# Mutating a minibinder against a methyltransferase domain protein

The target is a methyltransferase type 12 domain-containing protein, and the binding site lies mostly on its loops.

Target sequence: MENNKQYLEIVNHYEDCLAKHGDTHLGVDWPNLQDVLIRYQVMLDVIREGKSSTISLLDFGCGTSQLYDYIQKNFFSQIIYYGLDISPKYIEVAQNKYPHLQFYCLDVLIDDSKMPESDYVVMNGVFTEKRGLTFEAMWHYFQQLILKVFSKAHRGIAFNVMSKQVDWEREDLFHLSMDLLASFLKKNISRHFVFRHEYGLYEYTVYVYKSPR

Starting minibinder, 93 residues: MSREEVLEALRRLYREFRELMEEKDKESLREFFKAVEEELESFPPDVRELYYEKMRRFQGGGLYSGHMNLEETLEAIAEAFEEVIEELEEELR

Structure prediction before any mutation:
């Protein structure tokens, strides 16, 4: 089967946002700063360990590494941070901002040999937009990427998608049924998952763990 | 659709939204935005992208946006409509 790269349409959109707005929440296409901060905390809540524990975290789809800005400001000093993004434009900005951090510019669906293993992987905003992809194309992309990413996480992963429990669905967004997702996770990934739909946004975040709590 | 036809369609949608906004009937607002999604299918792709760019602030089609109440959300949507219309008006000058 040919490797279908329709997901690059999503990447192109984000690179256009970066060109327009720079290293700001608008430059990563996140128009409301308060909502952005909520998402960062919800992503970091995947971590089961207490603050005194040292854990590694891969920021998958890191953009300009604004999650790390949040980590630094909120004294998460026990996190070993890695950033990964498919876009060289985003990685260039992130690496210049944090020369001492390790960043990876990879399309892991093509070659995952250089993707680091970590205790947790967070995928914030990776699956919320589908742009012009059909639902089926986006669902296939999602499934392939989750399978790959979960295999590289020692303890768990976190990701968000758009909810179907909204006032109206947008055609350019990935509104994913919780039942469909739970069936996929149980059959192919892990039965140890949490859905969070309570933090005031029209998305939900999923934590998937290698073991029960 | 020509640019003039698209602009007139957007002005009509905005007028309709303004009326619904005054009534604050959530069911009517939901049905309105569902109809907008259907109508956008006939718009040129660049206009659809502009609309979604301006409306992206509202998190995938909600009458709530995290920490905003309904009135704040509706006013922000009205501003987004105005921005789409203003950008197309500038294009036509």
């Amino acid at each position: 089967m040919e490797n279908n790269k329709q997901y690059l349409e999503i990447v192109n959109h984000y690179e256009d946002c970066l060109a327009k707005h720079g290293d700001t929440h608008l430059g990563v296409d996140w128009p409301n700063l308060q909502d952005v901060l909520i998402r960062y905390q919800v992503m970091l809540d995947v971590i089961r360990e207490g603050k005194s524990s040292t854990i590694s975290l891969l920021d998958f789809g890191c953009g300009t590494s604004q999650l790390y800005d949040y980590i630094q400001k909120n004294f998460f000093s026990q996190i070993i941070y890695y950033g990964l993004d498919i876009s060289p434009k985003y990685i260039e900005v992130a690496q210049n901002k944090y020369p001492h951090l390790q960043f990876y510019c990879l399309d892991v669906l093509i070659d995952d040999s250089k993707m680091p293993e970590s205790d947790y992987v967070v995928m914030n905003g990776v699956f919320t937009e589908k742009r012009g992809l059909t639902f089926e194309a986006m669902w296939h992309y999602f499934q392939q990427l989750i399978l790959k990413v979960f295999s590289k996480a020692h303890r768990g992963i976190a990701f968000n998608v758009m909810s179907k429990q909204v006032d109206w669905e947008r055609e350019d967004l990935f509104h994913l049924s919780m039942d469909l997702l739970a069936s996929f996770l149980k059959k192919n990934i892990s039965r140890h998952f949490v859905f969070r739909h309570e933090y005031g946004l029209y998305e939900y975040t999923v934590y998937v763990y290698k073991s029960p709590r | 659709m020509s640019r003039e036809e698209v602009l007139e369609a957007l002005r009509r949608l905005y007028r309709e939204f303004r009326e619904l906004m005054e009534e604050k009937d959530k069911e009517s607002l939901r049905e309105f935005f569902k109809a907008v999604e259907e109508e956008l299918e006939s718009f040129p792709p660049d206009v659809r992208e502009l609309y979604y760019e301006k409306m992206r602030r509202f998190q995938g089609g909600g009458l709530y946006s995290g920490h905003m109440n309904l009135e704040e959300t509706l006013e922000a949507i009205a501003e987004a409509f105005e921005e789409v219309i203003e950008e197309l008006e500038e294009e036509l000058r």

The site includes the target's V166–L173 loop, where aromatic W168 sits among charged residues, along with target P31, D35 and Y202. All structures and outcomes here are computed predictions, with no affinity measurements behind them. Each round mutates the template, meaning the best binder so far, and is judged against it.

## Round 1: R30H and G61N

What happens with histidine in helix 2 and asparagine in the binder's loop?

Result: The pair is predicted to be very harmful. In the template, R30 forms a salt bridge with target D167, and G61 makes backbone hydrogen bonds with target D167 and W168. The variant cannot be placed reliably, and either mutation could be responsible.

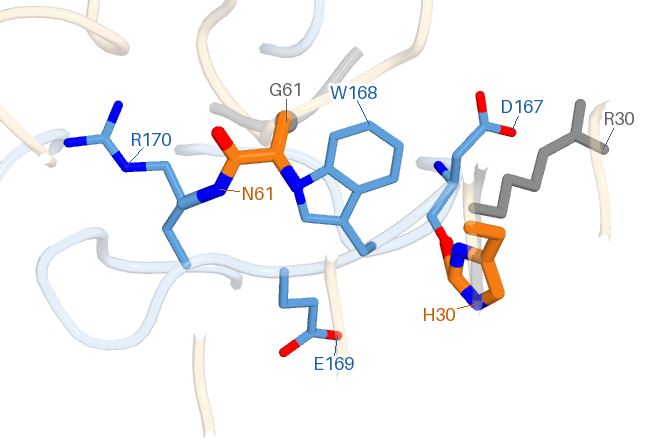
G61N and R30H near target D167 and W168, with old side chains gray, new ones orange and target residues blue. The close-ups each come from a single predicted structure, whose polar contacts are dashed; a bond that most other predictions lack is treated as absent in the text.

## Round 2: F33W and Q59F

How do larger, aromatic side chains fare in helix 2 and the loop?

Result: They are predicted to be very harmful, leaving no dependable binding mode. Template F33 rests against target W168, and Q59 hydrogen-bonds to target R39. Tryptophan may be too bulky, while phenylalanine lacks glutamine's polar amide.

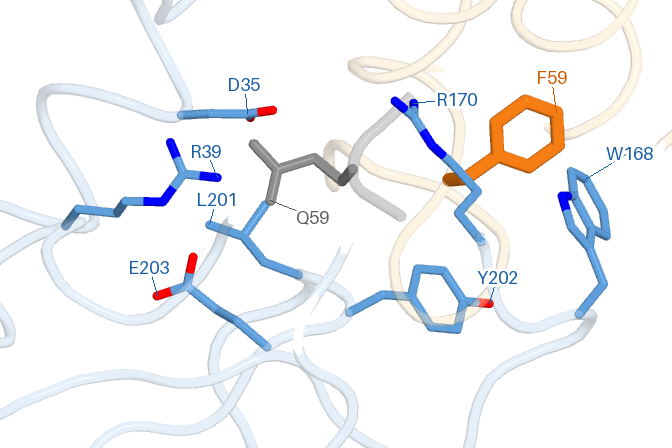
Q59F overlaid on the template's pose, near target D35, R39 and W168.

## Round 3: G60D and G61A

What if two neighboring loop glycines gain side chains?

Result: This is predicted to be severely harmful, and the binder's position becomes uncertain. G60 lightly contacts target residues including M162, W168 and L173, next to G61's backbone bonds. Side chains may crowd this close approach or distort the loop.

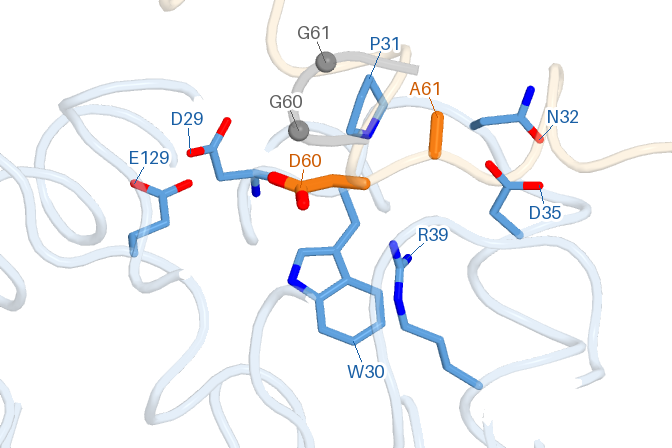
G60D and G61A overlaid on the template's pose, with target P31, D35 and R39.

## Round 4: G62P

What does proline do at the next loop position?

Result: On its own, it is predicted to be very harmful. G62 grazes target D167, W168 and Y202, whereas the variant has no reliable placement. Proline's ring probably restricts a backbone shape that glycine allows.

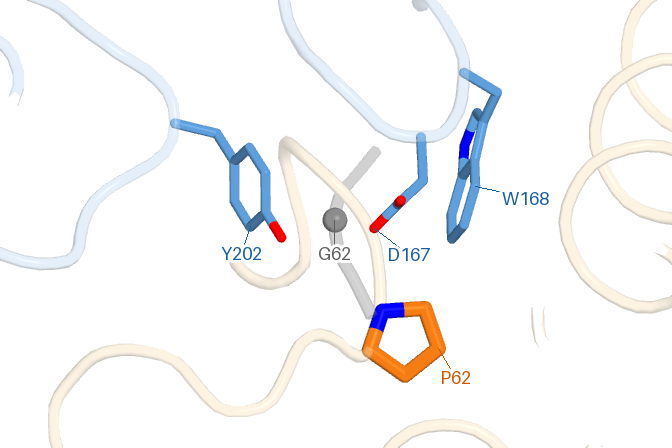
G62P overlaid on the template's pose, beside target D167, W168 and Y202.

## Round 5: E41R

How does reversing this charge in helix 2 affect the design?

Result: The mutation is predicted to be helpful. E41 has no lasting target contact, but R41 forms a salt bridge with target E171. A long, positive side chain appears to suit this acidic neighbor, and E41R joins the template.

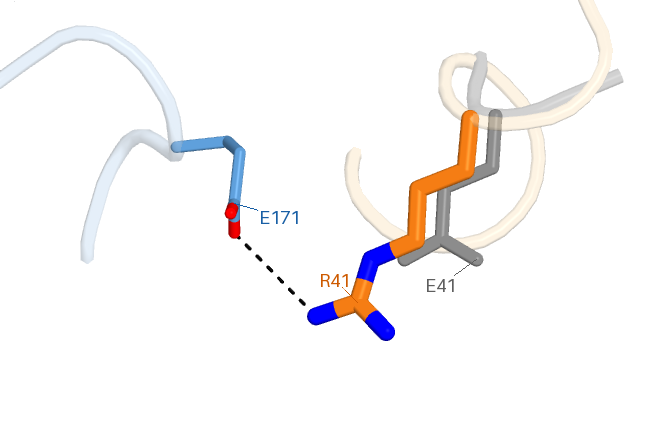
E41R beside target E171.

## Round 6: R30L and E37R

What follows from leucine and another arginine in helix 2?

Result: Together they are predicted to be very harmful, with no trustworthy complex. Leucine cannot replace R30's salt bridge to target D167. E37 lies against target R170 and hydrogen-bonds to the backbone of target E171, so arginine here may face charge repulsion.

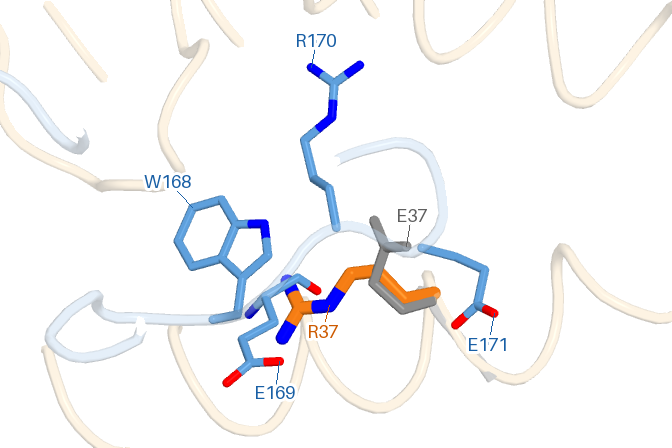
E37R overlaid on the template's pose, near target R170 and E171.

## Round 7: F58I and G60N

How does the loop respond to isoleucine and asparagine?

Result: The combination is predicted to be harmful. F58's faint contact with target Y202 disappears, and N60, like glycine, touches the target only lightly. Binder Q59 trades its hydrogen bond to target R39 for contact with target W168 and a backbone hydrogen bond to target R170, suggesting an unfavorable loop rearrangement.

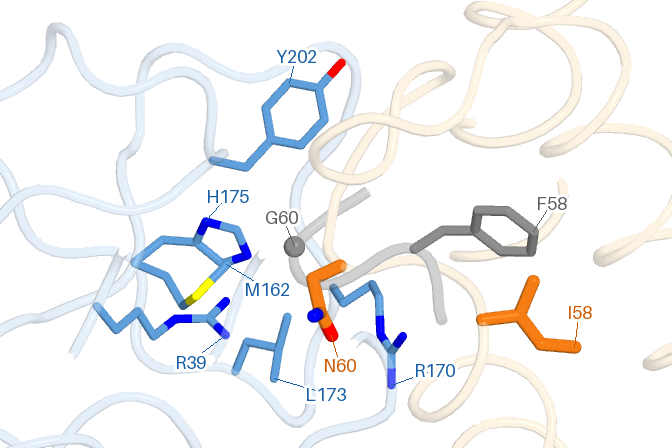
G60N and F58I near target R39, M162, R170 and Y202.

## Round 8: F33I and G62W

What if helix 2 loses an aromatic side chain and the loop gains one?

Result: The exchange is predicted to be very harmful, and no reliable arrangement emerges. Branched isoleucine may fit target W168 less well than F33 does, while tryptophan may overfill the space around G62.

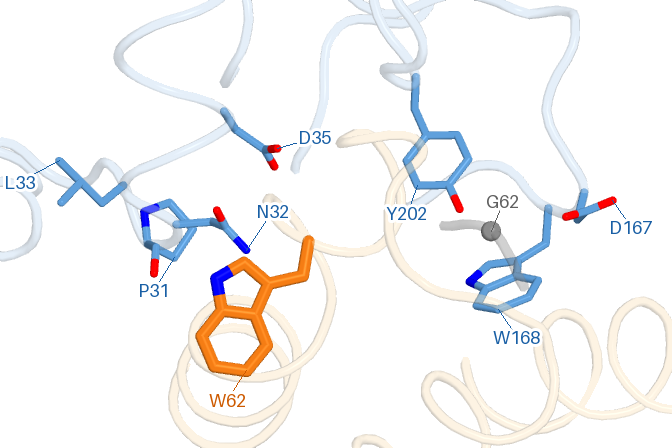
G62W overlaid on the template's pose, near target D167, W168 and Y202.

## Round 9: E37W and Q59N

What comes of tryptophan in helix 2 and a shorter amide in the loop?

Result: These mutations are predicted to be severely harmful. Tryptophan removes the carboxylate that bonds to the backbone of target E171, and asparagine may not reach target R39 as Q59 does. Without a dependable model, both explanations are tentative.

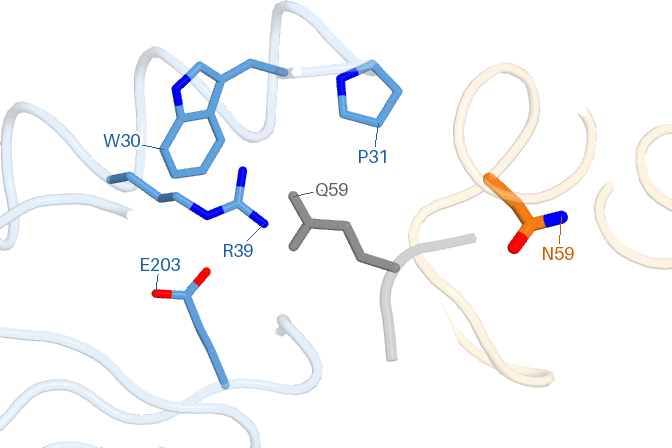
Q59N overlaid on the template's pose, near target P31 and R39.

## Round 10: R56E and Y64F

How do a charge reversal and a missing hydroxyl affect the loop?

Result: The pair is predicted to be harmful. R56 forms salt bridges with target D29 and E129, whereas E56 puts negative charge beside both. Binder E53 also loses its salt bridge to target K20, and binder M55 its backbone bond to target R170. F64 retains the backbone bond to target Y202, making R56E the likelier cause, though it is not tested alone.

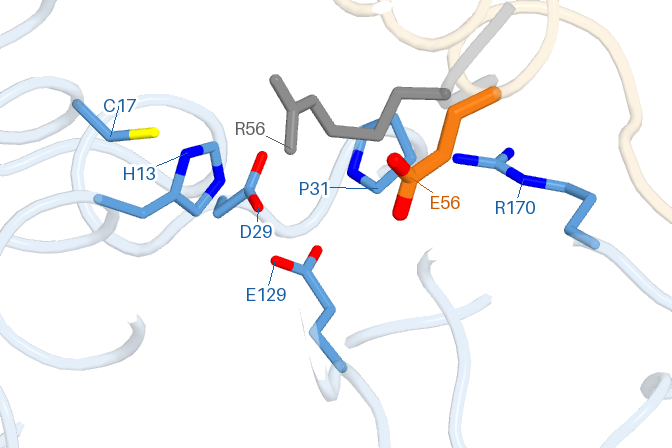
R56E near target D29, P31 and E129.

## Round 11: G62Y

What does tyrosine alone do in place of this loop glycine?

Result: It is predicted to be harmful. Y62 settles against target Y202, which glycine only brushes, but binder Q59 loses its hydrogen bond to target R39. Accommodating the ring may disturb the rest of the loop.

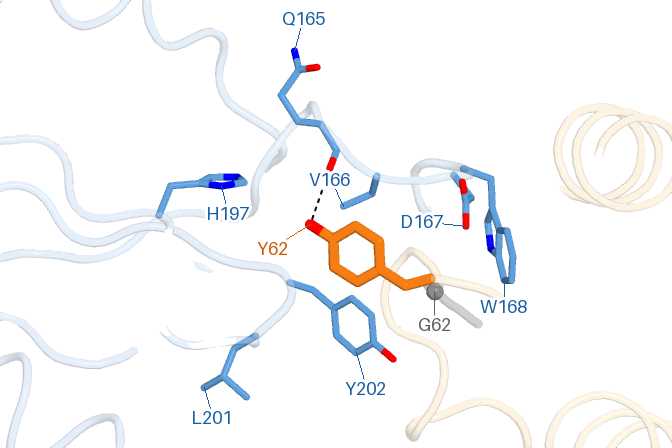
G62Y among target D167, W168 and Y202.

## Round 12: M55D and G62F

What about aspartate in helix 3 with phenylalanine in the loop?

Result: This variant is predicted to be very harmful to binding and has no reliable placement. M55 bonds to target R170 through its backbone, which aspartate could also do, so that contact explains little. Phenylalanine may crowd the loop.

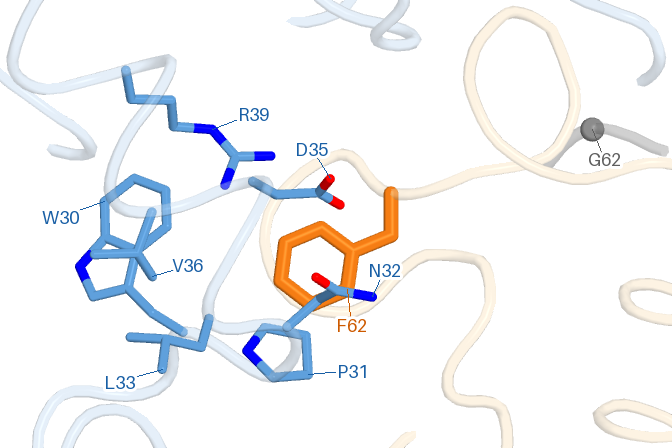
G62F overlaid on the template's pose, near target P31, N32 and D35.

## Round 13: Q59Y and G62Y

How do two loop tyrosines fare together?

Result: They are predicted to be very harmful, leaving the complex uncertain. G62Y alone does less damage, so Q59Y appears to add to it, perhaps because a ring fits poorly where glutamine reaches target R39.

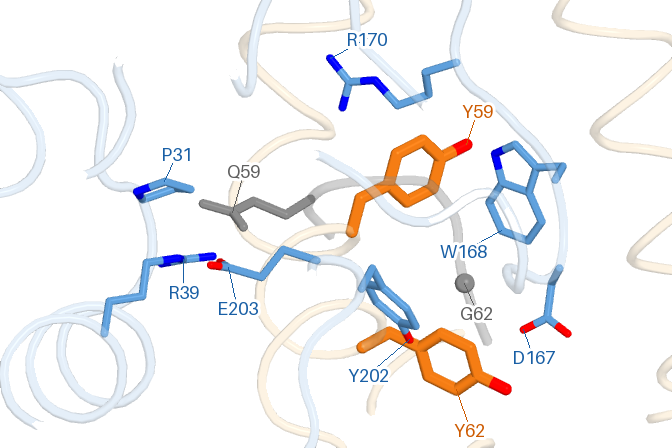
Q59Y and G62Y overlaid on the template's pose, near target R39, W168 and Y202.

## Round 14: E37K and R57E

What happens when charges flip in both helix 2 and the loop?

Result: The double reversal is predicted to be severely harmful, with no credible binding mode. Lysine would bring positive charge to where E37 meets target R170, and glutamate may not reproduce R57's packing against target P31.

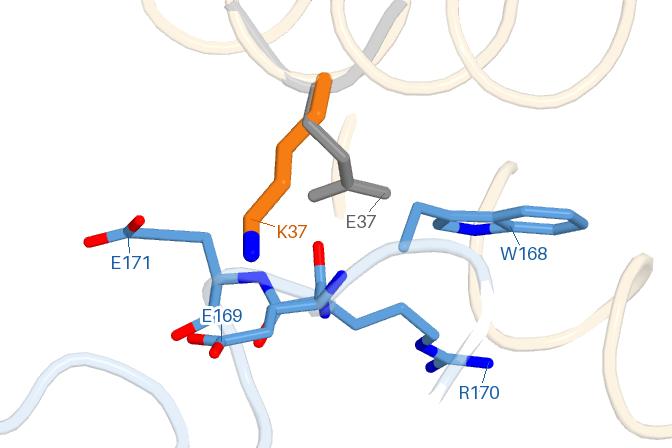
E37K overlaid on the template's pose, near target R170 and E171.

## Round 15: F33M and G66D

What do methionine in helix 2 and aspartate in the loop do?

Result: The pair is predicted to be very helpful. M33 keeps the contact with target W168, and binder E37 now packs there too. D66 only grazes target G200, losing glycine's backbone hydrogen bond, and binder H67 leaves target I38. Flexible methionine may improve the fit around the tryptophan, but neither mutation is isolated. Both enter the template.

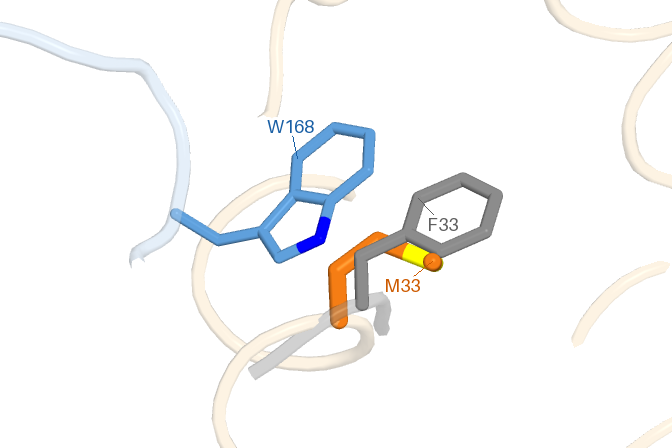
F33M beside target W168.

## Round 16: Y52E and G61A

How does glutamate in helix 3 combine with alanine in the loop?

Result: The combination is predicted to be very harmful, and the binder cannot be positioned reliably. Y52 lies against target R170 and D172, where glutamate would remove the ring and might repel the aspartate. Alanine may disturb G61's backbone bonds.

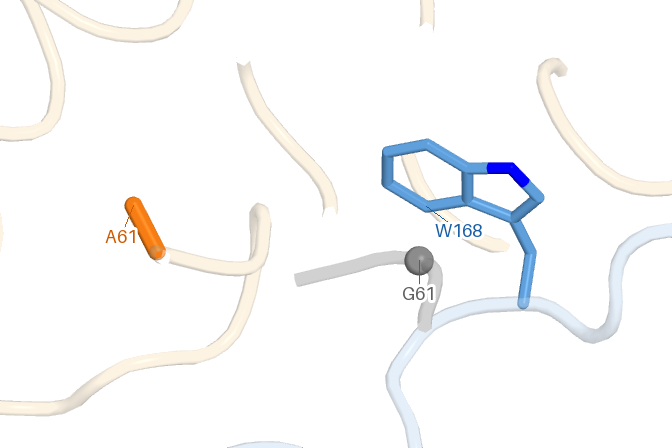
G61A overlaid on the template's pose, beside target W168.

## Round 17: E49V and F58V

What is the effect of valines in helix 3 and the loop?

Result: They are predicted to be helpful. V49 gives up E49's salt bridge to target R131, but V58 nestles against target W168, which F58 only skims, and binder Q59 gains a hydrogen bond to target D35. These gains may outweigh the loss, though the mutations' shares are unknown. Both are kept.

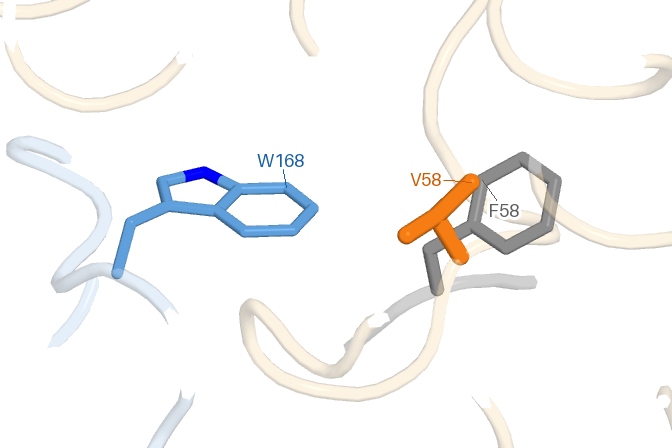
F58V beside target W168.

## The final design

The best design carries F33M, E41R, E49V, F58V and G66D, and is predicted to be far better than the start.

Final sequence: MSREEVLEALRRLYREFRELMEEKDKESLREFMKAVEEELRSFPPDVRVLYYEKMRRVQGGGLYSDHMNLEETLEAIAEAFEEVIEELEEELR

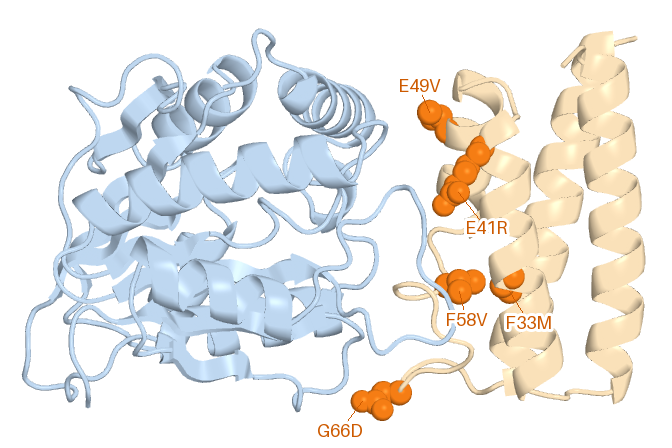
The final complex, with the target pale blue, the binder pale orange and side chains that differ from the start as orange spheres.

## What this target wants from a binder

The predictions favor surrounding target W168 with moderately sized nonpolar side chains, here binder M33, V58 and L63, supported by binder K34 and E37. They also favor complementary charges: binder R30 at target D167, binder R41 at target E171, and binder E37 beside target R170. Binder Y52 supplies a ring against target R170 and D172, while polar binder residues Q59 and H67 hydrogen-bond to target D35.

In the binder's loop, the predictions favor glycine at 60–62, with G61, L63 and Y64 bonding to the target through their backbones. They disfavor proline or aromatics at 62, aromatics at 59, positive or bulky residues at 37, acids at 52 and 56, and losing R30. Most of these cautions come from paired mutations, so the evidence is most direct at position 62.